# Substitutions at the interface of a nanobody with a universal stress protein

The target is a universal stress protein from Rhodobacterales, possibly a single domain of it, and the binder is a 116-residue nanobody (VHH).

Target sequence: MYKHILVPIAPDHNPQTGEAMEIAQSLLADGGKITAITVIEPIPGYVATYIPEGMAEQQREDMVAQLKADLGGVKNADAHLVTGHPGTVIVDYSNEHGIDCIVIASHKPELQDFFLGSTAARVVRHARCAVHVIR

Starting nanobody: QVQLVESGGGLVRTGGSLRLSCAASGSNSRFGTMKWYRQAPGLQREWIATIGTFLPNRYASSVEGRFTGSRENEETVYLYLNNLEPEDTAVYYCEVTDVRTGEKYWGQGTQVTVSS

Structure prediction before any mutation:
Amino acid sequence: MYKHILVPIAPDHNPQTGEAMEIAQSLLADGGKITAITVIEPIPGYVATYIPEGMAEQQREDMVAQLKADLGGVKNADAHLVTGHPGTVIVDYSNEHGIDCIVIASHKPELQDFFLGSTAARVVRHARCAVHVIR
Amino acid sequence: QVQLVESGGGLVRTGGSLRLSCAASGSNSRFGTMKWYRQAPGLQREWIATIGTFLPNRYASSVEGRFTGSRENEETVYLYLNNLEPEDTAVYYCEVTDVRTGEKYWGQGTQVTVSS
Repeated sequence: MYKHILVPIAPDHNPQTGEAMEIAQSLLADGGKITAITVIEPIPGYVATYIPEGMAEQQREDMVAQLKADLGGVKNADAHLVTGHPGTVIVDYSNEHGIDCIVIASHKPELQDFFLGSTAARVVRHARCAVHVIR
Repeated sequence: QVQLVESGGGLVRTGGSLRLSCAASGSNSRFGTMKWYRQAPGLQREWIATIGTFLPNRYASSVEGRFTGSRENEETVYLYLNNLEPEDTAVYYCEVTDVRTGEKYWGQGTQVTVSS
């Protein structure tokens, strides 16, 4: 069983995220913890000039709080939000924070096939820990 | 000030269906997870469903497969009650968390009565 499991959660509602969280909880050792991580891409520079000062930070704080609320029934779970490229962020976070398992959805929606092919594939290829892919 | 209103209850026959609604409002509030509970006469309030913002819905085993939740937006969720049985007779309550304050709010409940 694992001591620290990372579960990536897309900003869009992914129906497989619940399955990933359930699997992470079943794989967790006594006294272990789960980190739910949401990765958002940077706002393009020219778009940023139209956003009132402080609004982007408030939105990120609200999003983290909403994710934490969703995790309220999950023992030893916390939430983390990072700006960057999803595959890169997930791999880097796992290497830097003692993650021993990543549980990631391989969603195959009609509209999001690339999410299966890019983020999950990059994580499987580059993670130095166990990777559990939800099909 | 946060207000939370449940609606959609009523009297139905065994095997019938209902849609319950939960609507939250409040200035300067941000809402997160909404939960459904029910309380039958003489019993303790029972959790039956959790409607997440990012995470998928979860259900108590007593209603899984028969009840389905959905979220219209941050302020409004529904609970679809299908294949109702007399044992489902209860007052149904919604709970919401204001994620900025951590405070939880309840509505007044909506009565569901399932006749034989």

All structures and outcomes are computational predictions, and none has been checked by experiment. Residues are numbered sequentially along each chain, without an antibody numbering scheme.

The starting design sits mainly against the target helix running from Gln58 to Leu71. In CDR1, Arg30 forms a salt bridge with target Asp62, the Phe31 backbone hydrogen-bonds to target Gln66, and Thr33 hydrogen-bonds to target Ala69 and Asp70. In CDR2, the backbones of Thr53, Phe54 and Leu55 all bond to target Asp70. The Phe54 ring lies among target Pro11, Met63, Gln66 and Leu67, while Pro56 reaches a second helix at target Pro15 and Gly18. In CDR3, Val99 rests on target Ala65 and Gln66, and Arg100 also pairs with target Asp62.

Every substitution is in the nanobody. Each mutant is built from and compared with the working design, meaning the best design up to that point.

## CDR3 and CDR1 along the Asp62 helix

With Val99Asp, predicted binding deteriorates sharply relative to the starting design. Valine rests on target Ala65 and Gln66, whereas the aspartate mutant has no reliable bound arrangement. A carboxylate probably suits neither the methyl group of that alanine nor the nearby negative charge of target Asp62.

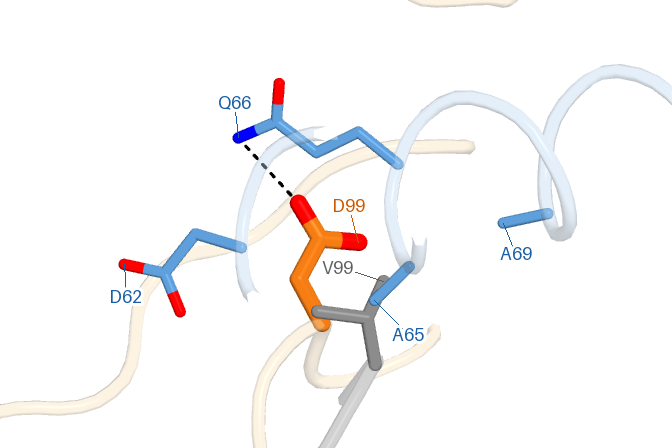
Val99Asp beside target Asp62, Ala65, Gln66 and Ala69, with the old side chain in gray, the new one in orange and target residues in blue. Here and below, any dashes link polar atoms that lie close in one sampled model; only those that persist from model to model count as bonds in the text.

The effect of Phe31Ile on predicted binding is strongly negative. Phe31 bonds to target Gln66 through its backbone, which isoleucine could also do, yet the mutant cannot be placed on the target with confidence. The contacts do not explain this; the ring may help shape CDR1.

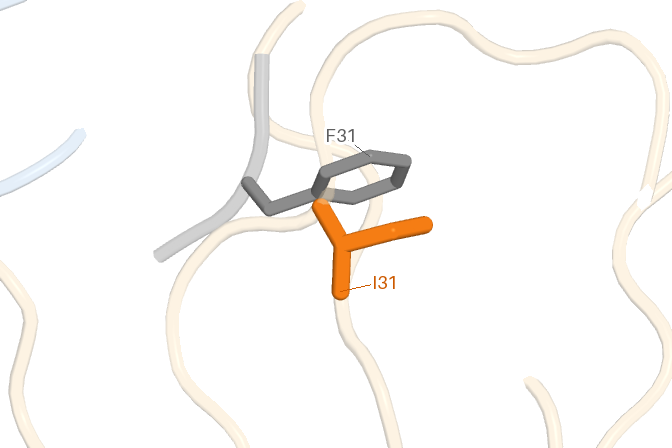
Phe31Ile, with no target residue near enough to be drawn.

Following Arg100Met, the complex shows severely impaired binding in the model. Arginine lies against target Gln58 and forms a salt bridge with target Asp62, and without it the docking becomes uncertain. Methionine is long and flexible but neutral, which suggests that the positive charge matters. The starting design remains the working design.

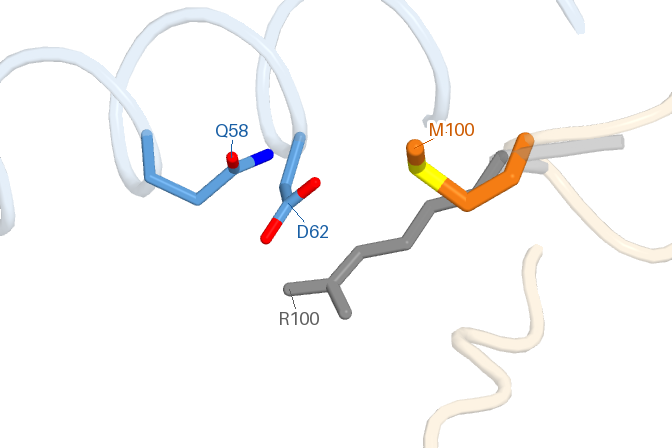
Arg100Met laid onto the earlier design's pose, with target Gln58 and Asp62.

## CDR2 and CDR1 around target Asp70 and Gln66

The Gly52Asn mutant is predicted to engage the target more strongly. Glycine only grazes target Asp70, whereas asparagine lies against it, although binder Pro56 loses its contact with target Pro15. The added polar side chain plausibly fills space beside an aspartate that already holds the CDR2 backbone. This mutant becomes the working design.

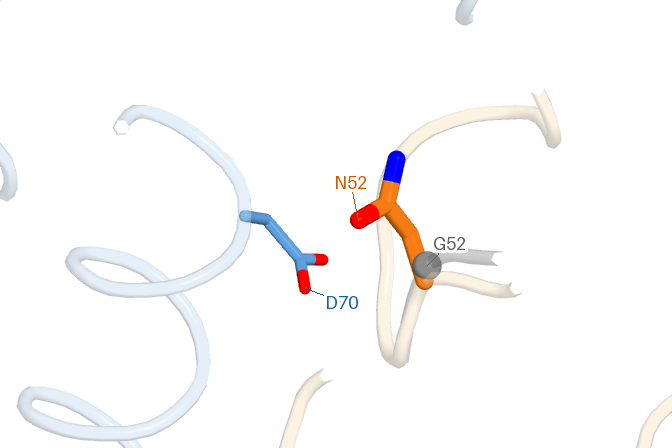
Gly52Asn beside target Asp70.

When Phe31Ile is made with Asn52 in place, predicted binding deteriorates, though less severely than before. The backbone hydrogen bond to target Gln66 survives, while binder Leu55 loses contact with target Leu71. Losses in both backgrounds are consistent with an indirect, structural role for the ring, and Phe31 stays.

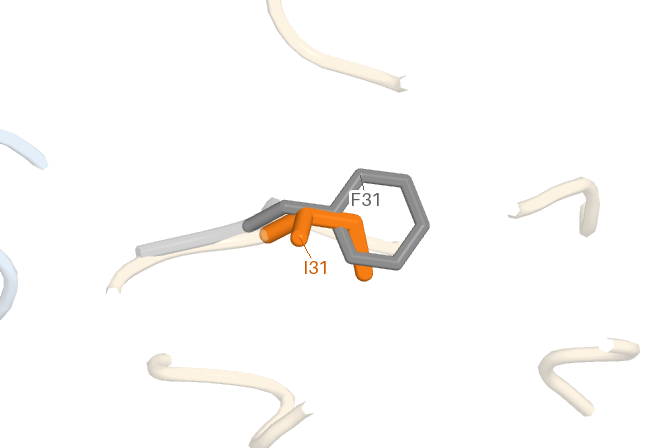
Phe31Ile in the Asn52 background, with no target residue within drawing range.

The computed effect of Gly32Glu on binding is negative and large. Glycine sits at the edge of contact with target Gln66, and the glutamate mutant yields no dependable complex. There may be too little room here for a long, charged side chain.

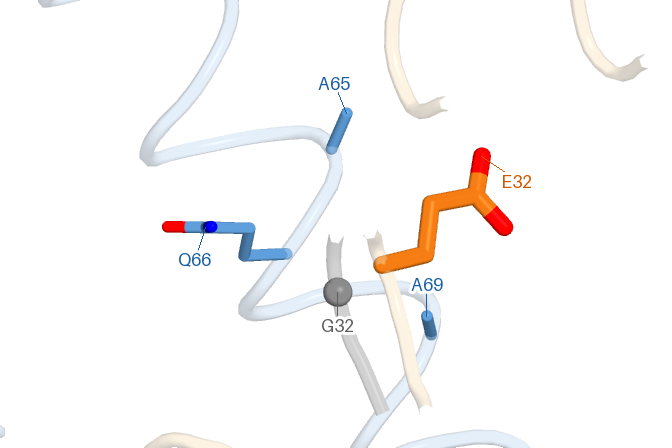
Gly32Glu with target Ala65, Gln66 and Ala69.

Following Gly32Asp, modelled binding is greatly impaired. The slight contact of glycine with target Gln66 again gives way to an uncertain placement, so a shorter acid is no remedy. Crowding, negative charge or the loss of glycine's backbone freedom could each account for both results at this position.

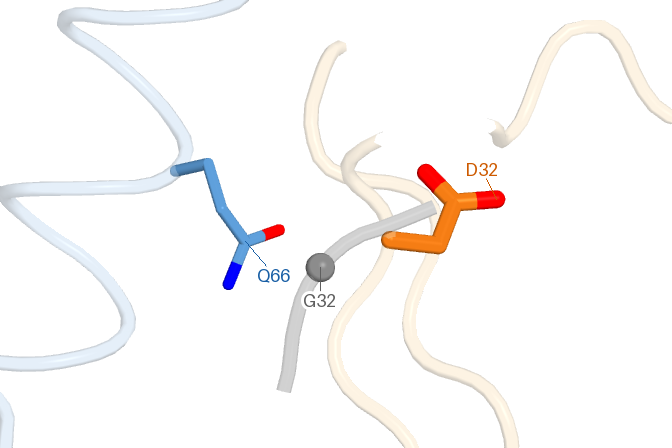
Gly32Asp next to target Gln66.

The Thr33Ile mutant's predicted engagement with the target weakens. In the working design, threonine hydrogen-bonds to target Asp70. Isoleucine makes no consistent contact, and the nanobody shifts on the target. The substitution both removes a hydroxyl and adds bulk, and this mutant alone cannot separate the two.

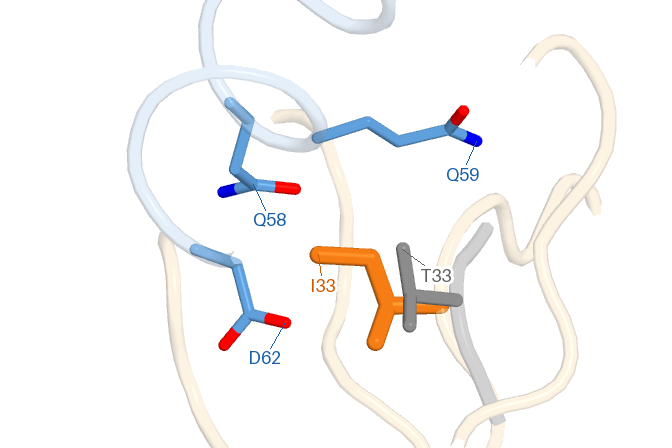
Thr33Ile with the old binder laid onto the new pose, showing target Gln58, Gln59 and Asp62.

## CDR2 at the Gly18 helix

With Pro56Leu, predicted binding improves over the working design. Proline contacts only target Gly18, while leucine also reaches target Glu19 and Glu22. Glycine leaves an open patch on a helix, and leucine probably covers it along with the nonpolar stems of the glutamates. Binder Leu55 loses target Leu71, as it does in the weaker Phe31Ile mutant, so that contact is a poor guide to outcome. The working design now carries Asn52 and Leu56.

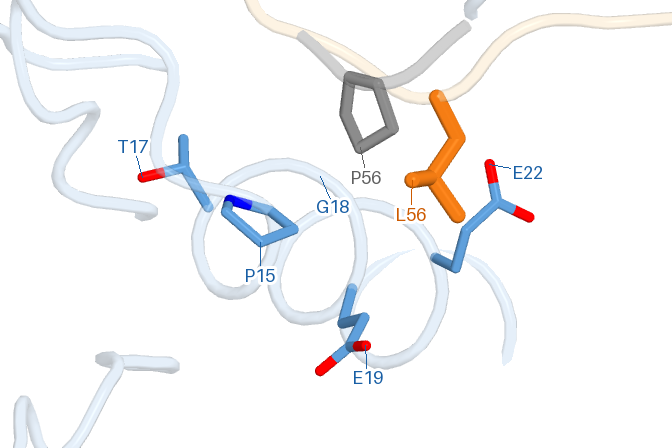
Pro56Leu with target Pro15, Thr17, Gly18, Glu19 and Glu22.

The effect of Leu56Phe on modelled binding is negative. Phenylalanine meets the same target residues as leucine, Gly18, Glu19 and Glu22, but binder Thr33 loses its hydrogen bond to the backbone of target Ala69. The larger, rigid ring gains no new partner and may seat the nanobody less well. Leu56 is retained.

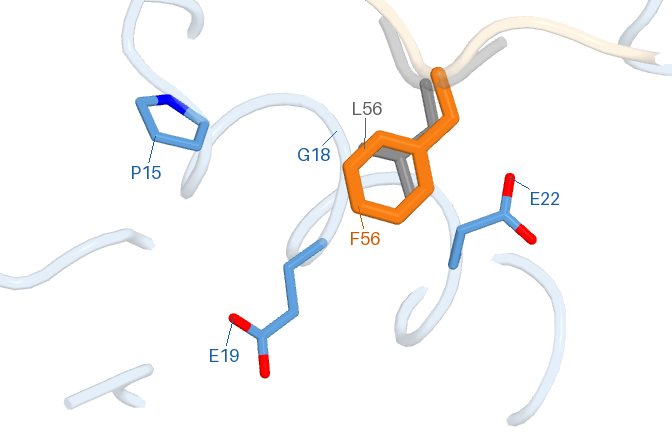
Leu56Phe with target Pro15, Gly18, Glu19 and Glu22.

## The Asp70 region and the nonpolar pocket beside it

Following Thr33Ala, the complex shows essentially unchanged predicted binding. In the working design, threonine hydrogen-bonds to the backbone of target Ala69 and Asp70 and to the Asp70 side chain, whereas alanine scarcely reaches either residue. These bonds therefore appear dispensable, and the earlier cost of isoleucine more likely reflects its bulk. With no gain from alanine, Thr33 stays.

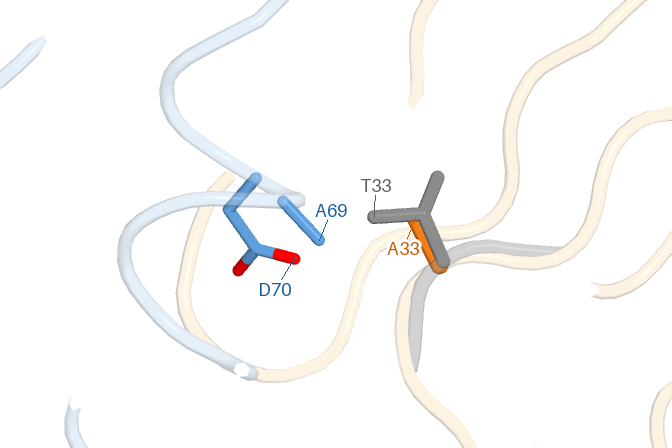
Thr33Ala beside target Ala69 and Asp70.

The Phe54Val mutant is expected to hold the target far more weakly. In the working design, the ring occupies a largely nonpolar pocket formed by target Ile9, Pro11, Met63, Gln66 and Leu67. Valine keeps the backbone bond to target Asp70 but otherwise contacts only target His13. Binder Thr53 gains a hydrogen bond to target Asp70 and Leu55 regains target Leu71, but neither compensates. Valine is nonpolar, yet apparently too short to fill the pocket.

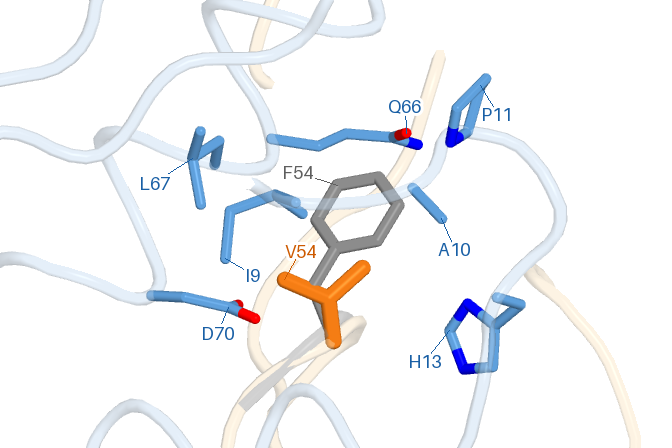
Phe54Val among target Ile9, Pro11, His13, Gln66, Leu67 and Asp70.

With the reversion Asn52Gly, predicted binding deteriorates greatly. Close contact with target Asp70 dwindles, and binder Thr33 loses its hydrogen bonds to target Ala69 and Asp70. Meanwhile, binder Leu55 picks up target His13, and Leu56 picks up target Thr17 and Met21. Since Thr33Ala is tolerated, the lost bonds are probably a symptom of the loops settling differently without asparagine. The result also suggests that the benefit of Leu56 depends on Asn52.

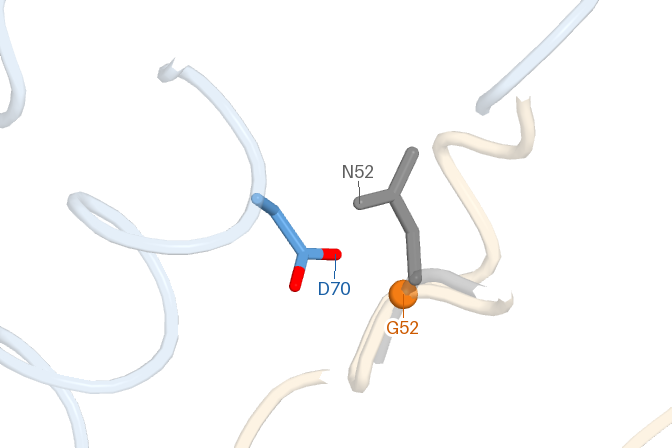
Asn52Gly beside target Asp70.

The effect of Phe54Ser on computed binding is strongly negative. The ring's contacts with target Ile9, Pro11, Met63, Gln66 and Leu67 give way to a complex that cannot be modelled reliably. Serine is both small and polar, and together with the valine result this points to a need for a large hydrophobic side chain.

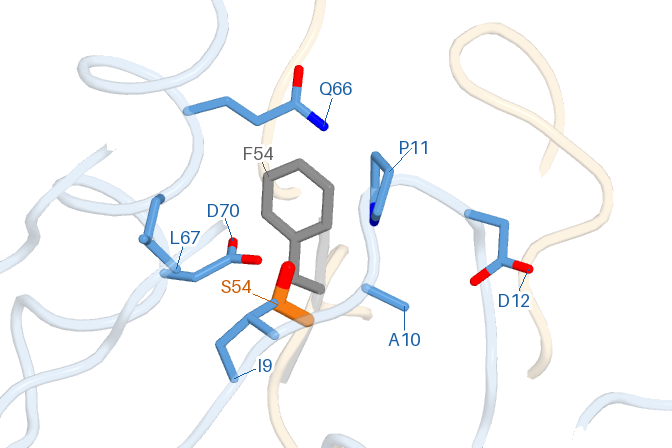
Phe54Ser among target Ile9, Pro11, Gln66, Leu67 and Asp70.

Following Thr53Asn, the complex shows impaired binding in the model. Threonine lies against target Gln66, and asparagine gives up this contact while keeping the backbone bond to target Asp70 and adding one to target His13. Binder Leu55 regains target Leu71, but Phe54 loses target Met63. The branched threonine may help seat the neighboring ring, which would be worth more than the extra hydrogen bond. Thr53 is kept.

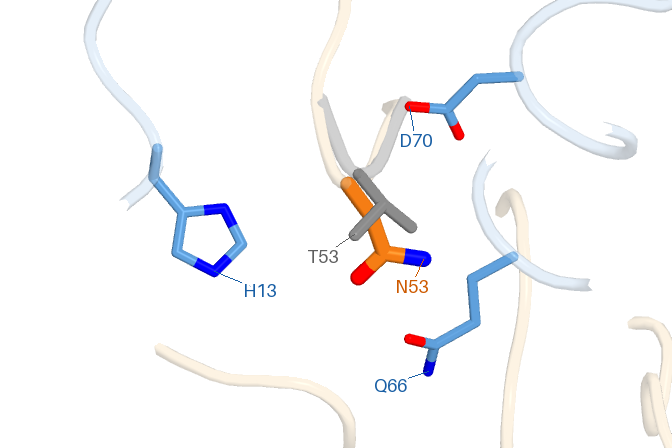
Thr53Asn with target His13, Gln66 and Asp70.

## Contacts along the helix from Asp62 to Asp70

The Arg30Tyr mutant's predicted engagement with the target falls steeply. Tyrosine still lies against target Asp62 and also reaches target Gln66, but it cannot form the salt bridge that arginine makes. Binder Thr33 also loses its bond to the backbone of target Ala69. As at position 100, a neutral side chain seems a poor substitute for a positive charge facing this aspartate.

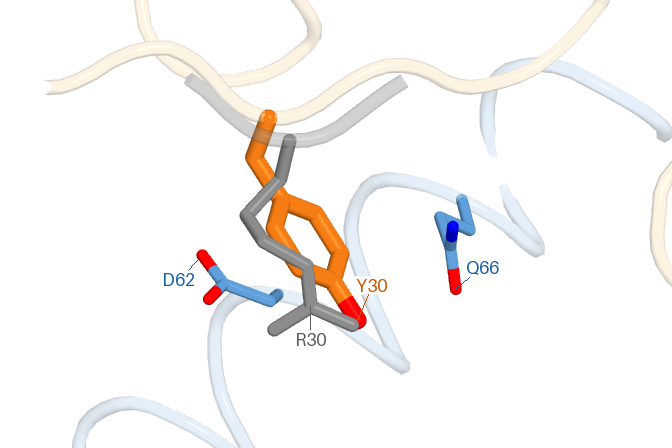
Arg30Tyr with target Asp62 and Gln66.

With Val99Thr, predicted binding deteriorates relative to the working design. Threonine has nearly the shape of valine, but with a hydroxyl in place of a methyl group it only brushes target Ala65 and Gln66. The return of the contact between binder Leu55 and target Leu71 does not offset this. Both the threonine and aspartate mutants suggest that this patch prefers a nonpolar partner.

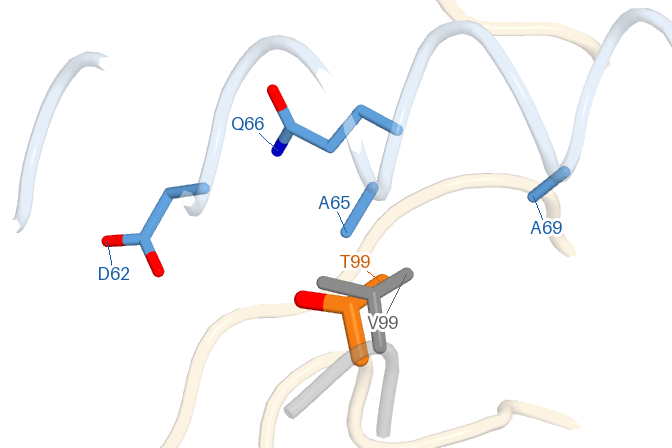
Val99Thr with target Asp62, Ala65, Gln66 and Ala69.

The modelled effect of Asn52Ser on binding is negative. Serine hardly reaches target Asp70, against which asparagine sits closely, although binder Leu55 again recovers target Leu71. The loss is smaller than with glycine, consistent with a benefit that grows as the side chain extends toward the aspartate. Asn52 is retained.

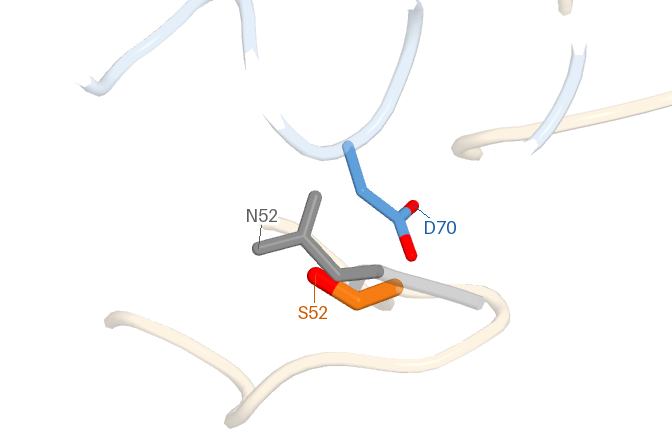
Asn52Ser beside target Asp70.

## The resulting interface

The best design overall carries Gly52Asn and Pro56Leu, both in CDR2. It is predicted to bind far better than the starting design, and its interface is modelled with confidence.

Final nanobody: QVQLVESGGGLVRTGGSLRLSCAASGSNSRFGTMKWYRQAPGLQREWIATINTFLLNRYASSVEGRFTGSRENEETVYLYLNNLEPEDTAVYYCEVTDVRTGEKYWGQGTQVTVSS

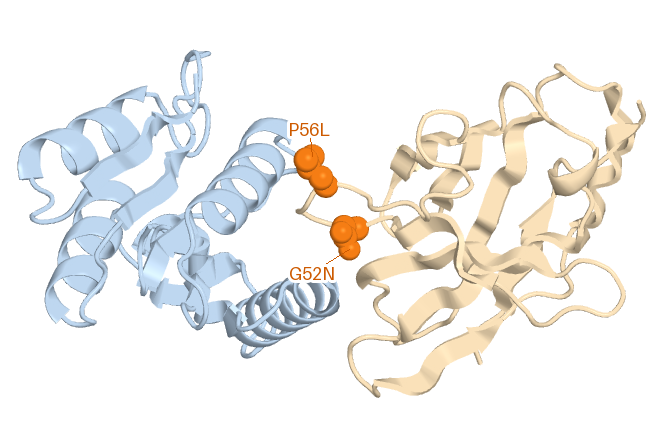
The whole final complex, with the target in pale blue, the binder in pale orange and the substituted side chains, Asn52 and Leu56, as orange spheres.

The predictions favor a binder that fills the pocket at target Ile9, Pro11, Met63 and Leu67 with a large hydrophobic side chain, here Phe54. They also favor positive charge at both positions 30 and 100, facing target Asp62. Target Asp70 is best met by the backbone of binder residues 53 to 55, with asparagine alongside at position 52.

Around these anchors, the preferred residues are leucine at 56 over target Gly18, Glu19 and Glu22, nonpolar valine at 99 against target Ala65, and threonine at 53 against target Gln66. In CDR1, Phe31 and Gly32 are best kept despite making little direct contact, and position 33 accepts a small residue, either threonine or alanine.

The predictions disfavor neutral replacements for the arginines, smaller side chains at 52 or 54, acids at 32, polar or acidic residues at 99, and extra bulk at 33 or beyond leucine at 56. An added hydrogen bond or peripheral contact is not expected to repay the loss of a salt bridge or a well-filled pocket.